# Antibody changes against a bacterial HIT domain-containing protein

The target is a bacterial HIT domain-containing protein: MSDCLFCKFVAREIVPDVVAESEHSLAFRDINPQAPTHVLVVPKRHVENAGELAKASAEELADLVLLARAAARQDGLVDGYRLVFNTGAQAGQTVFHAHLHVLGGRTMEWPPG

The starting antibody Fv, numbered sequentially along each chain: VH: QVQLVQSGAEVKKPGASVKVSCKASGYTFTSYTINWMRQAPGQGLEWMGWIYPKIGDSTYADKFQGRVTFTLDTSISTAYMELSRLRSDDTAVYYCARTTSIGKKKDTEKWGQGTLVTVSS VL: DVVMTQSPLSLPVTLGQPASISCRSSQSLLIQNGYNLLHWYLQKPGQSPQLLIYLASYRAWGVPDRFSGSGSGTDFTLKISRVEAEDVGVYYCMQNFQTPYTFGQGTKLEIK

In silico complex, binder last:
């Protein structure tokens, strides 16, 4: 998509701060981190949210989550991290390309949201 | 430190081709897109296209489509720009530039020193 | 093609005084997540261009804080709070929202 920020990242038309890459996914640091580790993991396929990704390919969804784990491991998050999908505008989604937040490097507070 | 070193100045006749090299060092060559620009004497900057070395994908500005080709030799971290069927209005300084990661500290976009290509009869 | 229009094209400035350069695009450069894909470059005499500002308002590494960028959508401004002799050169805005990527015409800053 020519107006999708994360498609531009996948194509390296705009280069993000890449943490890791797999066959189906790209992991990069959020420019405005909300935790000591704040990584976004995106599928290379343009789909709007995680549910659409799961419907399109269970393998690609698994790849996404496994790359998120690899990114957390690279940052040394041995004591825990949080994985978040924001789905829809009310949940704070502002880029409609599925992305998984990896948050860690501090105690993650209750409630989850 | 990140460096892009370009090949030297060239003088060409109309109808010929030119191939400018851009040797990169100080970073992982396959991780960053290379943009090519040119600047005619006393004029502004004009974007010619980009190439992403990891997979060889490239995009050319429509104006140059069919006349320009970007190629790579990843074993020596070098990008090439070849412009064919040269005309006198192709006389310019040609630049390669490596993008920077957005938000990355202690890094910025790096440009080669430029390569003057003169096309004259 | 996205047309980038700079104003003024020639900018004589007294040392120590502020300077302001305008860039207007023929279409919005605002992408999802609120970033503007508009960048500013300085080309000093005899040198390659160097990046000053990316995403309209972020200073590139090593750029003095007297440089600032602002604007959104189609209207953008580069400001220099106090011009120094080393700021002489040609300033370009550039968009990478849509191919072909395009530059403004340039603004030549000179010390008067």
């Amino acid at each position: 998509m020519s107006d999708c920020l994360f498609c531009k990242f996948v194509a390296r038309e705009i280069v993000p701060d890449v943490v890791a890459e797999s066959e189906h996914s790209l992991a990069f640091r959020d420019i405005n981190p909300q935790a000591p580790t704040h990584v976004l993991v995106v599928p290379k396929r343009h789909v709007e949210n995680a549910g659409e990704l799961a419907k399109a390919s269970a393998e690609e969804l698994a790849d996404l989550v496994l790359l998120a784990r690899a990114a957390a491991r690279q940052d040394g998050l041995v004591d825990g991290y949080r994985l978040v999908f924001n789905t829809g505008a009310q949940a704070g989604q502002t880029v409609f390309h599925a992305h998984l937040h990896v948050l860690g490097g501090r105690t993650m507070e209750w409630p989850p949201g | 430190q990140v460096q892009l070193v370009q090949s030297g100045a060239e003088v060409k006749k109309p109808g010929a081709s030119v191939k400018v090299s851009c040797k990169a060092s100080g970073y992982t060559f396959t991780s960053y897109t290379i943009n090519w620009m040119r600047q005619a004497p006393g004029q502004g900057l004009e974007w010619m296209g980009w190439i992403y070395p990891k997979i060889g994908d490239s995009t050319y500005a429509d104006k140059f489509q069919g006349r320009v080709t970007f190629t790579l030799d990843t074993s020596i971290s070098t990008a090439y720009m070849e412009l064919s069927r040269l005309r006198s209005d192709d006389t310019a300084v040609y630049y390669c530039a490596r993008t920077t990661s957005i938000g990355k500290k202690k890094d910025t976009e790096k440009w080669g020193q430029g390569t003057l290509v003169t096309v004259s009869s | 093609d996205v047309v980038m229009t700079q104003s003024p094209l020639s900018l004589p400035v007294t040392l120590g005084q502020p300077a302001s350069i305008s860039c207007r695009s023929s279409q919005s450069l605002l992408i999802q997540n609120g970033y503007n894909l508009l960048h500013w470059y300085l080309q000093k005499p005899g040198q390659s261009p160097q990046l000053l500002i990316y995403l309209a308002s972020y200073r590139a590494w090593g750029v003095p804080d007297r440089f600032s960028g602002s604007g959104s959508g189609t209207d953008f401004t580069l400001k220099i709070s106090r011009v120094e002799a080393e700021d002489v050169g040609v300033y370009y805005c550039m968009q990478n929202f849509q191919t072909p990527y395009t530059f403004g015409q340039g603004t030549k800053l000179e010390i008067k």

All structures and binding effects described here are model predictions, not experimental findings.

## CDR-H3 and the light-chain loops

Trial 1 combines VH G103F and VL Y101R. Predicted binding is greatly reduced relative to the parent, the best design so far. In the parent, VH G103 grazes target I31, while VL Y101 packs against target E13 and hydrogen-bonds to it. The variant cannot be placed reliably. Crowding by the phenyl ring and loss of the tyrosine contacts are both plausible causes.

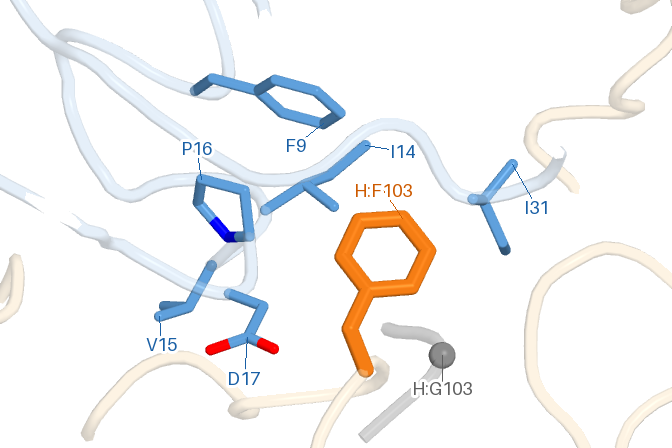
VH G103F near target I14, V15 and I31, with the old residue gray, the new side chain orange and the target blue. In every panel, a dashed line is a polar contact in that particular model; some don't hold up in repeat predictions, and the text doesn't count them.

Trial 2 makes VL Q32I, and the design is less likely to bind, by the model. Glutamine hydrogen-bonds to the backbone of target F96, whereas isoleucine, with no polar side-chain group, only brushes target D3, T94 and F96. Neighbouring VL I31 also loses its packing against target D3. These losses may outweigh a new contact between VL Y58 and target I31.

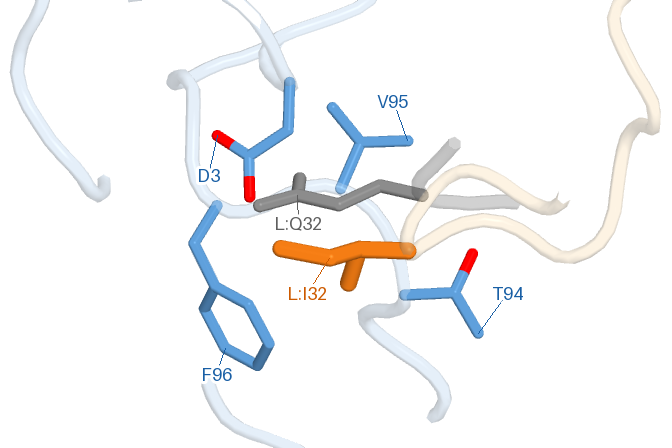
VL Q32I beside target D3, T94, V95 and F96.

In trial 3, VH I102V and VH G103L together sharply reduce predicted binding. VH I102 normally rests against target F9 and I14 and forms a backbone-to-backbone hydrogen bond with target V15. No dependable pose emerges for the variant. Valine may underfill the hydrophobic patch, or leucine may not fit where glycine gives the loop room and flexibility.

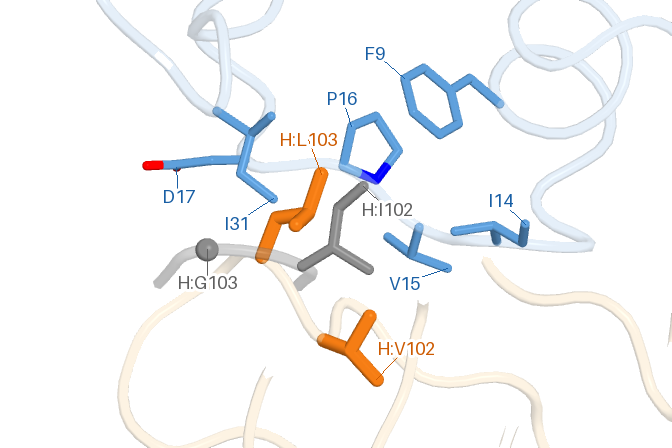
VH I102V and VH G103L with target F9, I14, V15 and I31.

## CDR-H1, CDR-H2 and the edge of CDR-L1

Trial 4 pairs VH T33L with VL Q32S. By the model, this design is far less likely to bind. The parent residues hydrogen-bond to the target backbone, VH T33 at R12 and VL Q32 at F96. Leucine has no hydroxyl and serine has a shorter reach than glutamine, so both bonds may be lost, though the pose is too uncertain to tell.

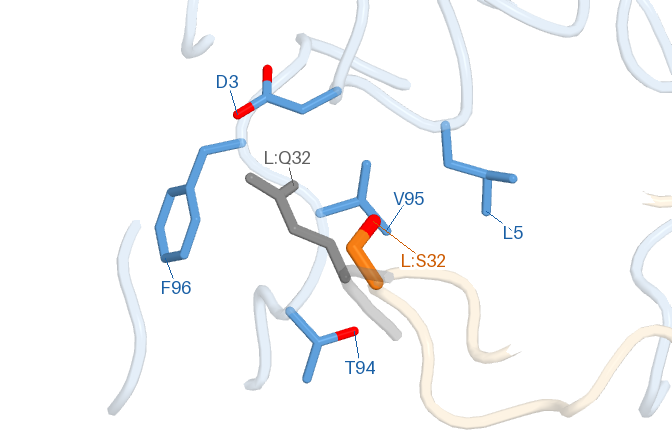
VL Q32S near target D3, L5, V95 and F96.

Trial 5 tries VL Q32S with VH Y52N, and predicted binding is reduced. The tyrosine's packing and hydrogen bond with target R12 give way to an asparagine bond to the backbone of target A11. Serine skims target D3, T94 and V95 without bonding to F96. Elsewhere, VH S101 loses target P16 and D17, and VL I31 loses target D3, although VL Y58 gains target I31. The shorter pair seems to loosen the wider interface.

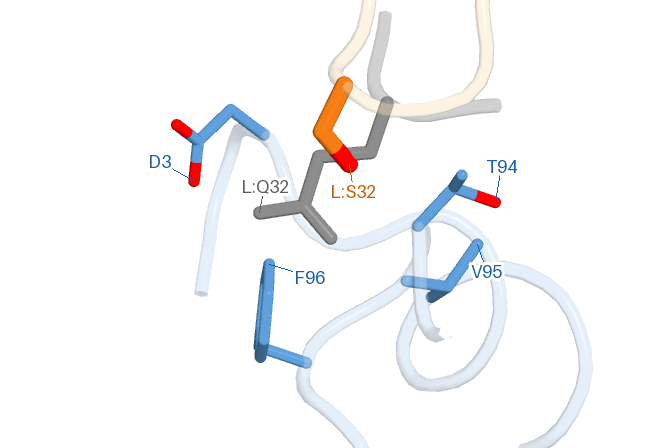
VL Q32S with target D3, T94, V95 and F96.

## CDR-H3 and the surface around target V15

With VH T100Q and VH S101L, trial 6 gives a design that the model finds less likely to bind. VH position 100 stays at the fringe of target V15. Leucine packs against target V15 and P16, replacing serine's hydrogen bond to the P16 backbone and its contact with D17. VH I102 gains a backbone bond to target D17 but leaves target F9 and I14, and VL Y101 loses its hydrogen bond to target E13. The new contacts appear to cost better ones nearby.

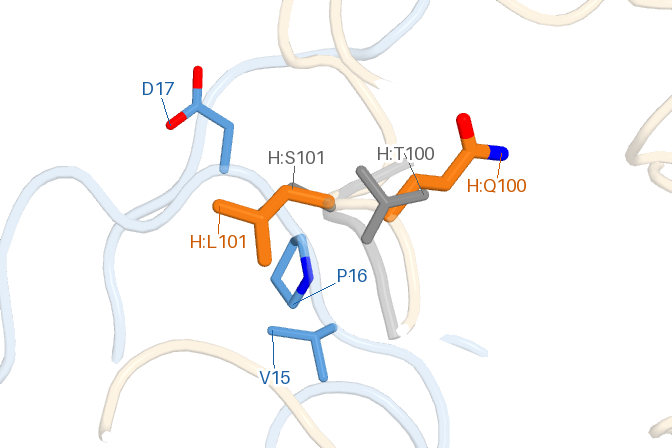
VH S101L and VH T100Q beside target V15, P16 and D17.

Trial 7 introduces VH T100A and VH T108K. Predicted binding is improved, and both changes enter the parent. Alanine, like threonine, hardly reaches target V15, and neither residue at VH position 108 makes a lasting target contact. VL Y58 gains packing against target I31, as it does in trials 2 and 5, while VH S101 loses packing against target D17. These contacts do not explain the gain, and neither change can be credited alone.

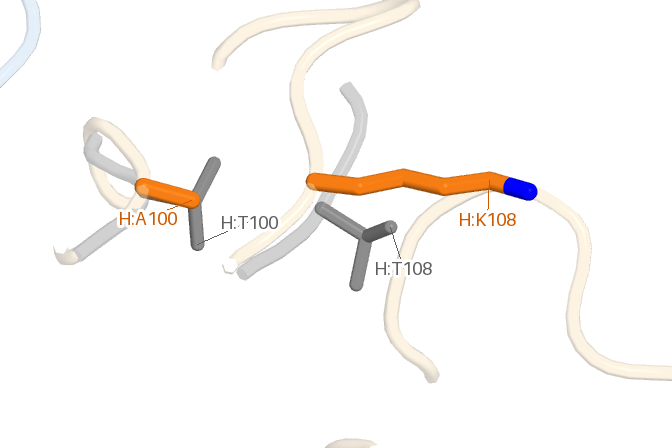
VH T100A and VH T108K, with no target residue close enough to draw.

The single change VH I102M in trial 8 reduces predicted binding. Both residues pack against target F9, I14 and I31 and keep the backbone bond to target V15, so the contacts leave the result unexplained. One possibility is that branched isoleucine fits more snugly than flexible methionine, which gives up more freedom when buried.

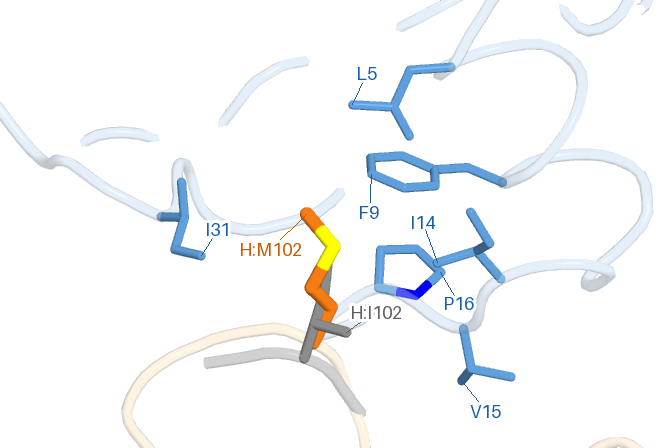
VH I102M among target F9, I14, V15 and I31.

Trial 9 combines VH A100M with VL Q32T. Predicted binding is essentially unchanged, and the parent is kept. Methionine makes the same glancing contact with target V15 as alanine. In this parent, VL Q32 only brushes target D3 and T94 to F96, without its earlier hydrogen bond, and threonine brushes T94 and V95. Marginal contacts seem to be exchanged for equally marginal ones.

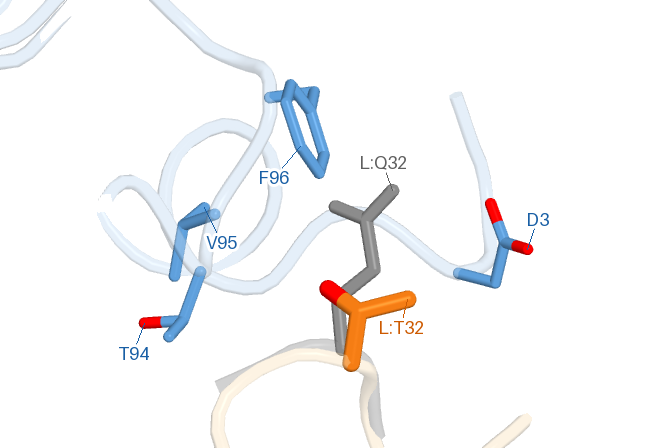
VL Q32T near target D3, T94, V95 and F96.

In trial 10, VH Y32V and VL Q32L make binding less likely, by the model. Tyrosine lies against target V15, which the smaller valine scarcely reaches, while leucine remains peripheral near target D3 and T94. VH T99 picks up packing against target V15, but VH S101 loses its bond to the target P16 backbone. Losing the aromatic cover may matter, although the two changes are not separated.

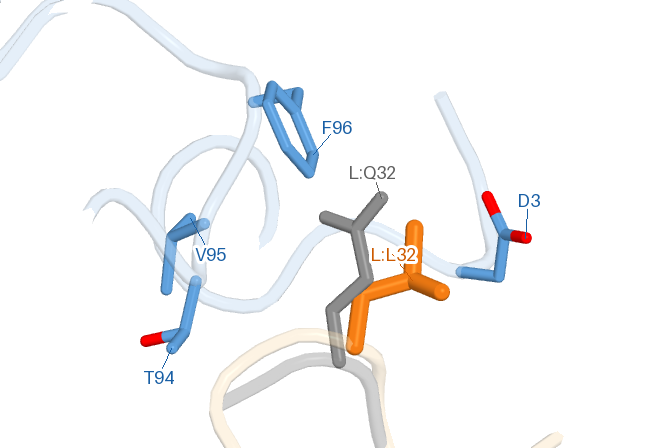
VL Q32L beside target D3, T94, V95 and F96.

## CDR-L2 and CDR-L1

Trial 11 makes VL L55F. The design is more likely to bind, by the model, and becomes the parent. Leucine only grazes target I31, whereas phenylalanine packs against it. The larger ring probably closes a gap beside this hydrophobic side chain.

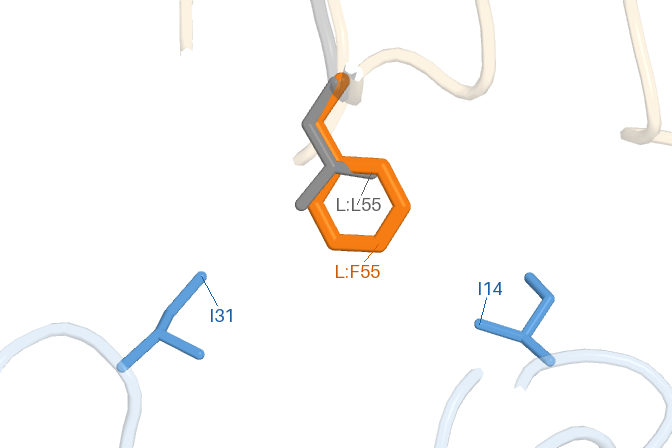
VL L55F with target I14 and I31.

After VL I31R in trial 12, predicted binding is greatly reduced. Isoleucine packs across target D3, C4, L5 and K8. Arginine concentrates on D3, with packing, a salt bridge and a hydrogen bond to its backbone, and brings positive charge close to target K8. The salt bridge apparently cannot repay the lost packing and the likely repulsion.

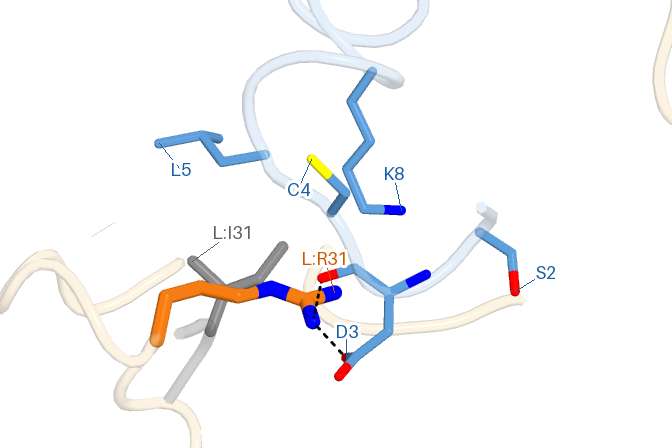
VL I31R beside target D3, C4, L5 and K8.

## CDR-H3 and the interface rim

Trial 13 tests VH S101D, which leaves the design far less likely to bind, by the model. Serine hydrogen-bonds to the backbone of target P16, while the aspartate variant has no trustworthy pose. A carboxylate cannot donate a hydrogen bond as a hydroxyl does, a limitation shared by the leucine side chain in trial 6. Repulsion from nearby target D17 may add to the cost.

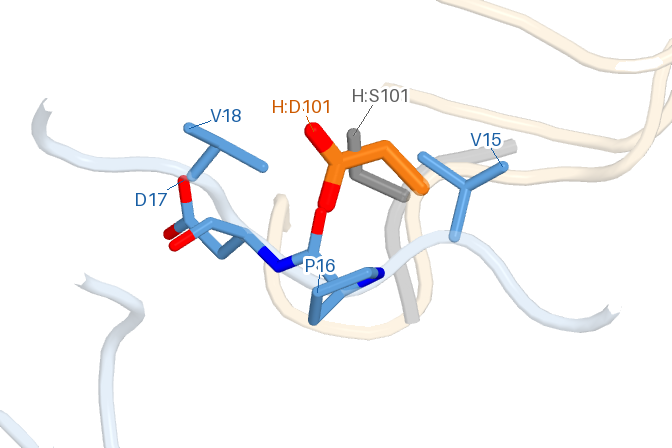
VH S101D near target V15, P16, D17 and V18.

Trial 14 brings in VH I55R and VL G34R. Predicted binding is improved, and both are kept. Neither original residue touches the target consistently. VH R55 hydrogen-bonds to the backbone of target V10 and A11 and packs against A11, despite the like charge of target R12 nearby. VL R34 forms a salt bridge with target D30 and takes over packing against target V95 from VL N33. Meanwhile, VL Q32 bonds to the target backbone at L5 instead of F96. The long side chains probably help by reaching unused partners, but their separate contributions are unknown.

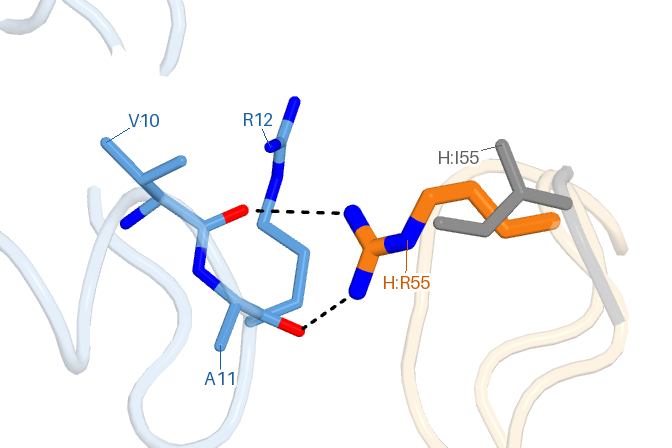
VH I55R with target V10, A11 and R12.

## The whole interface

The best design carries VH I55R, T100A and T108K with VL G34R and L55F. Its predicted binding is greatly improved over the start, and its interface is modelled with confidence.

Its sequence: VH: QVQLVQSGAEVKKPGASVKVSCKASGYTFTSYTINWMRQAPGQGLEWMGWIYPKRGDSTYADKFQGRVTFTLDTSISTAYMELSRLRSDDTAVYYCARTASIGKKKDKEKWGQGTLVTVSS VL: DVVMTQSPLSLPVTLGQPASISCRSSQSLLIQNRYNLLHWYLQKPGQSPQLLIYFASYRAWGVPDRFSGSGSGTDFTLKISRVEAEDVGVYYCMQNFQTPYTFGQGTKLEIK

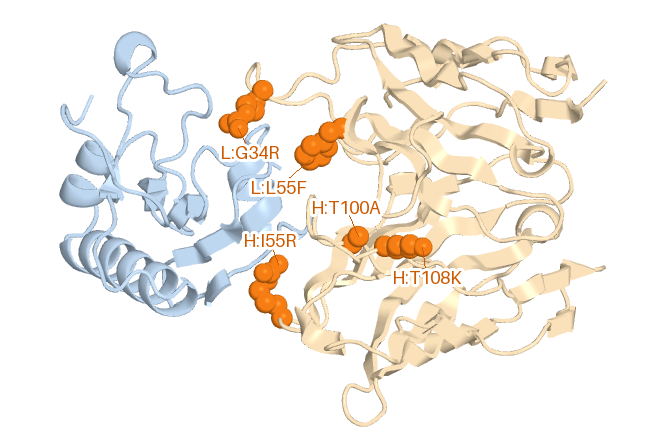
The final complex, with the target pale blue, the binder pale orange and side chains that differ from the start as orange spheres.

The predictions favor a hydrophobic centre: isoleucine at VH 102 against target F9, I14 and I31, and isoleucine at VL 31 across target D3, C4, L5 and K8. They also favor aromatic rings around it, with VL Y35, F55 and Y58 on target I31 and VH Y32 on target V15.

The favored polar contacts use small hydroxyl residues, VH T33 and S101, for the target backbone, and tyrosines at VH 52 and VL 101 for target R12 and E13. At the rim, the model prefers arginines at VH 55 and VL 34, tested only together, reaching the target V10–A11 backbone and D30 respectively.

The predictions argue against aspartate at VH 101, arginine at VL 31, methionine at VH 102 and isoleucine at VL 32. Bulk at VH G103 also looks unfavorable, though it is tried only alongside other changes. Overall, they favor adding contacts from underused positions while preserving the existing packing.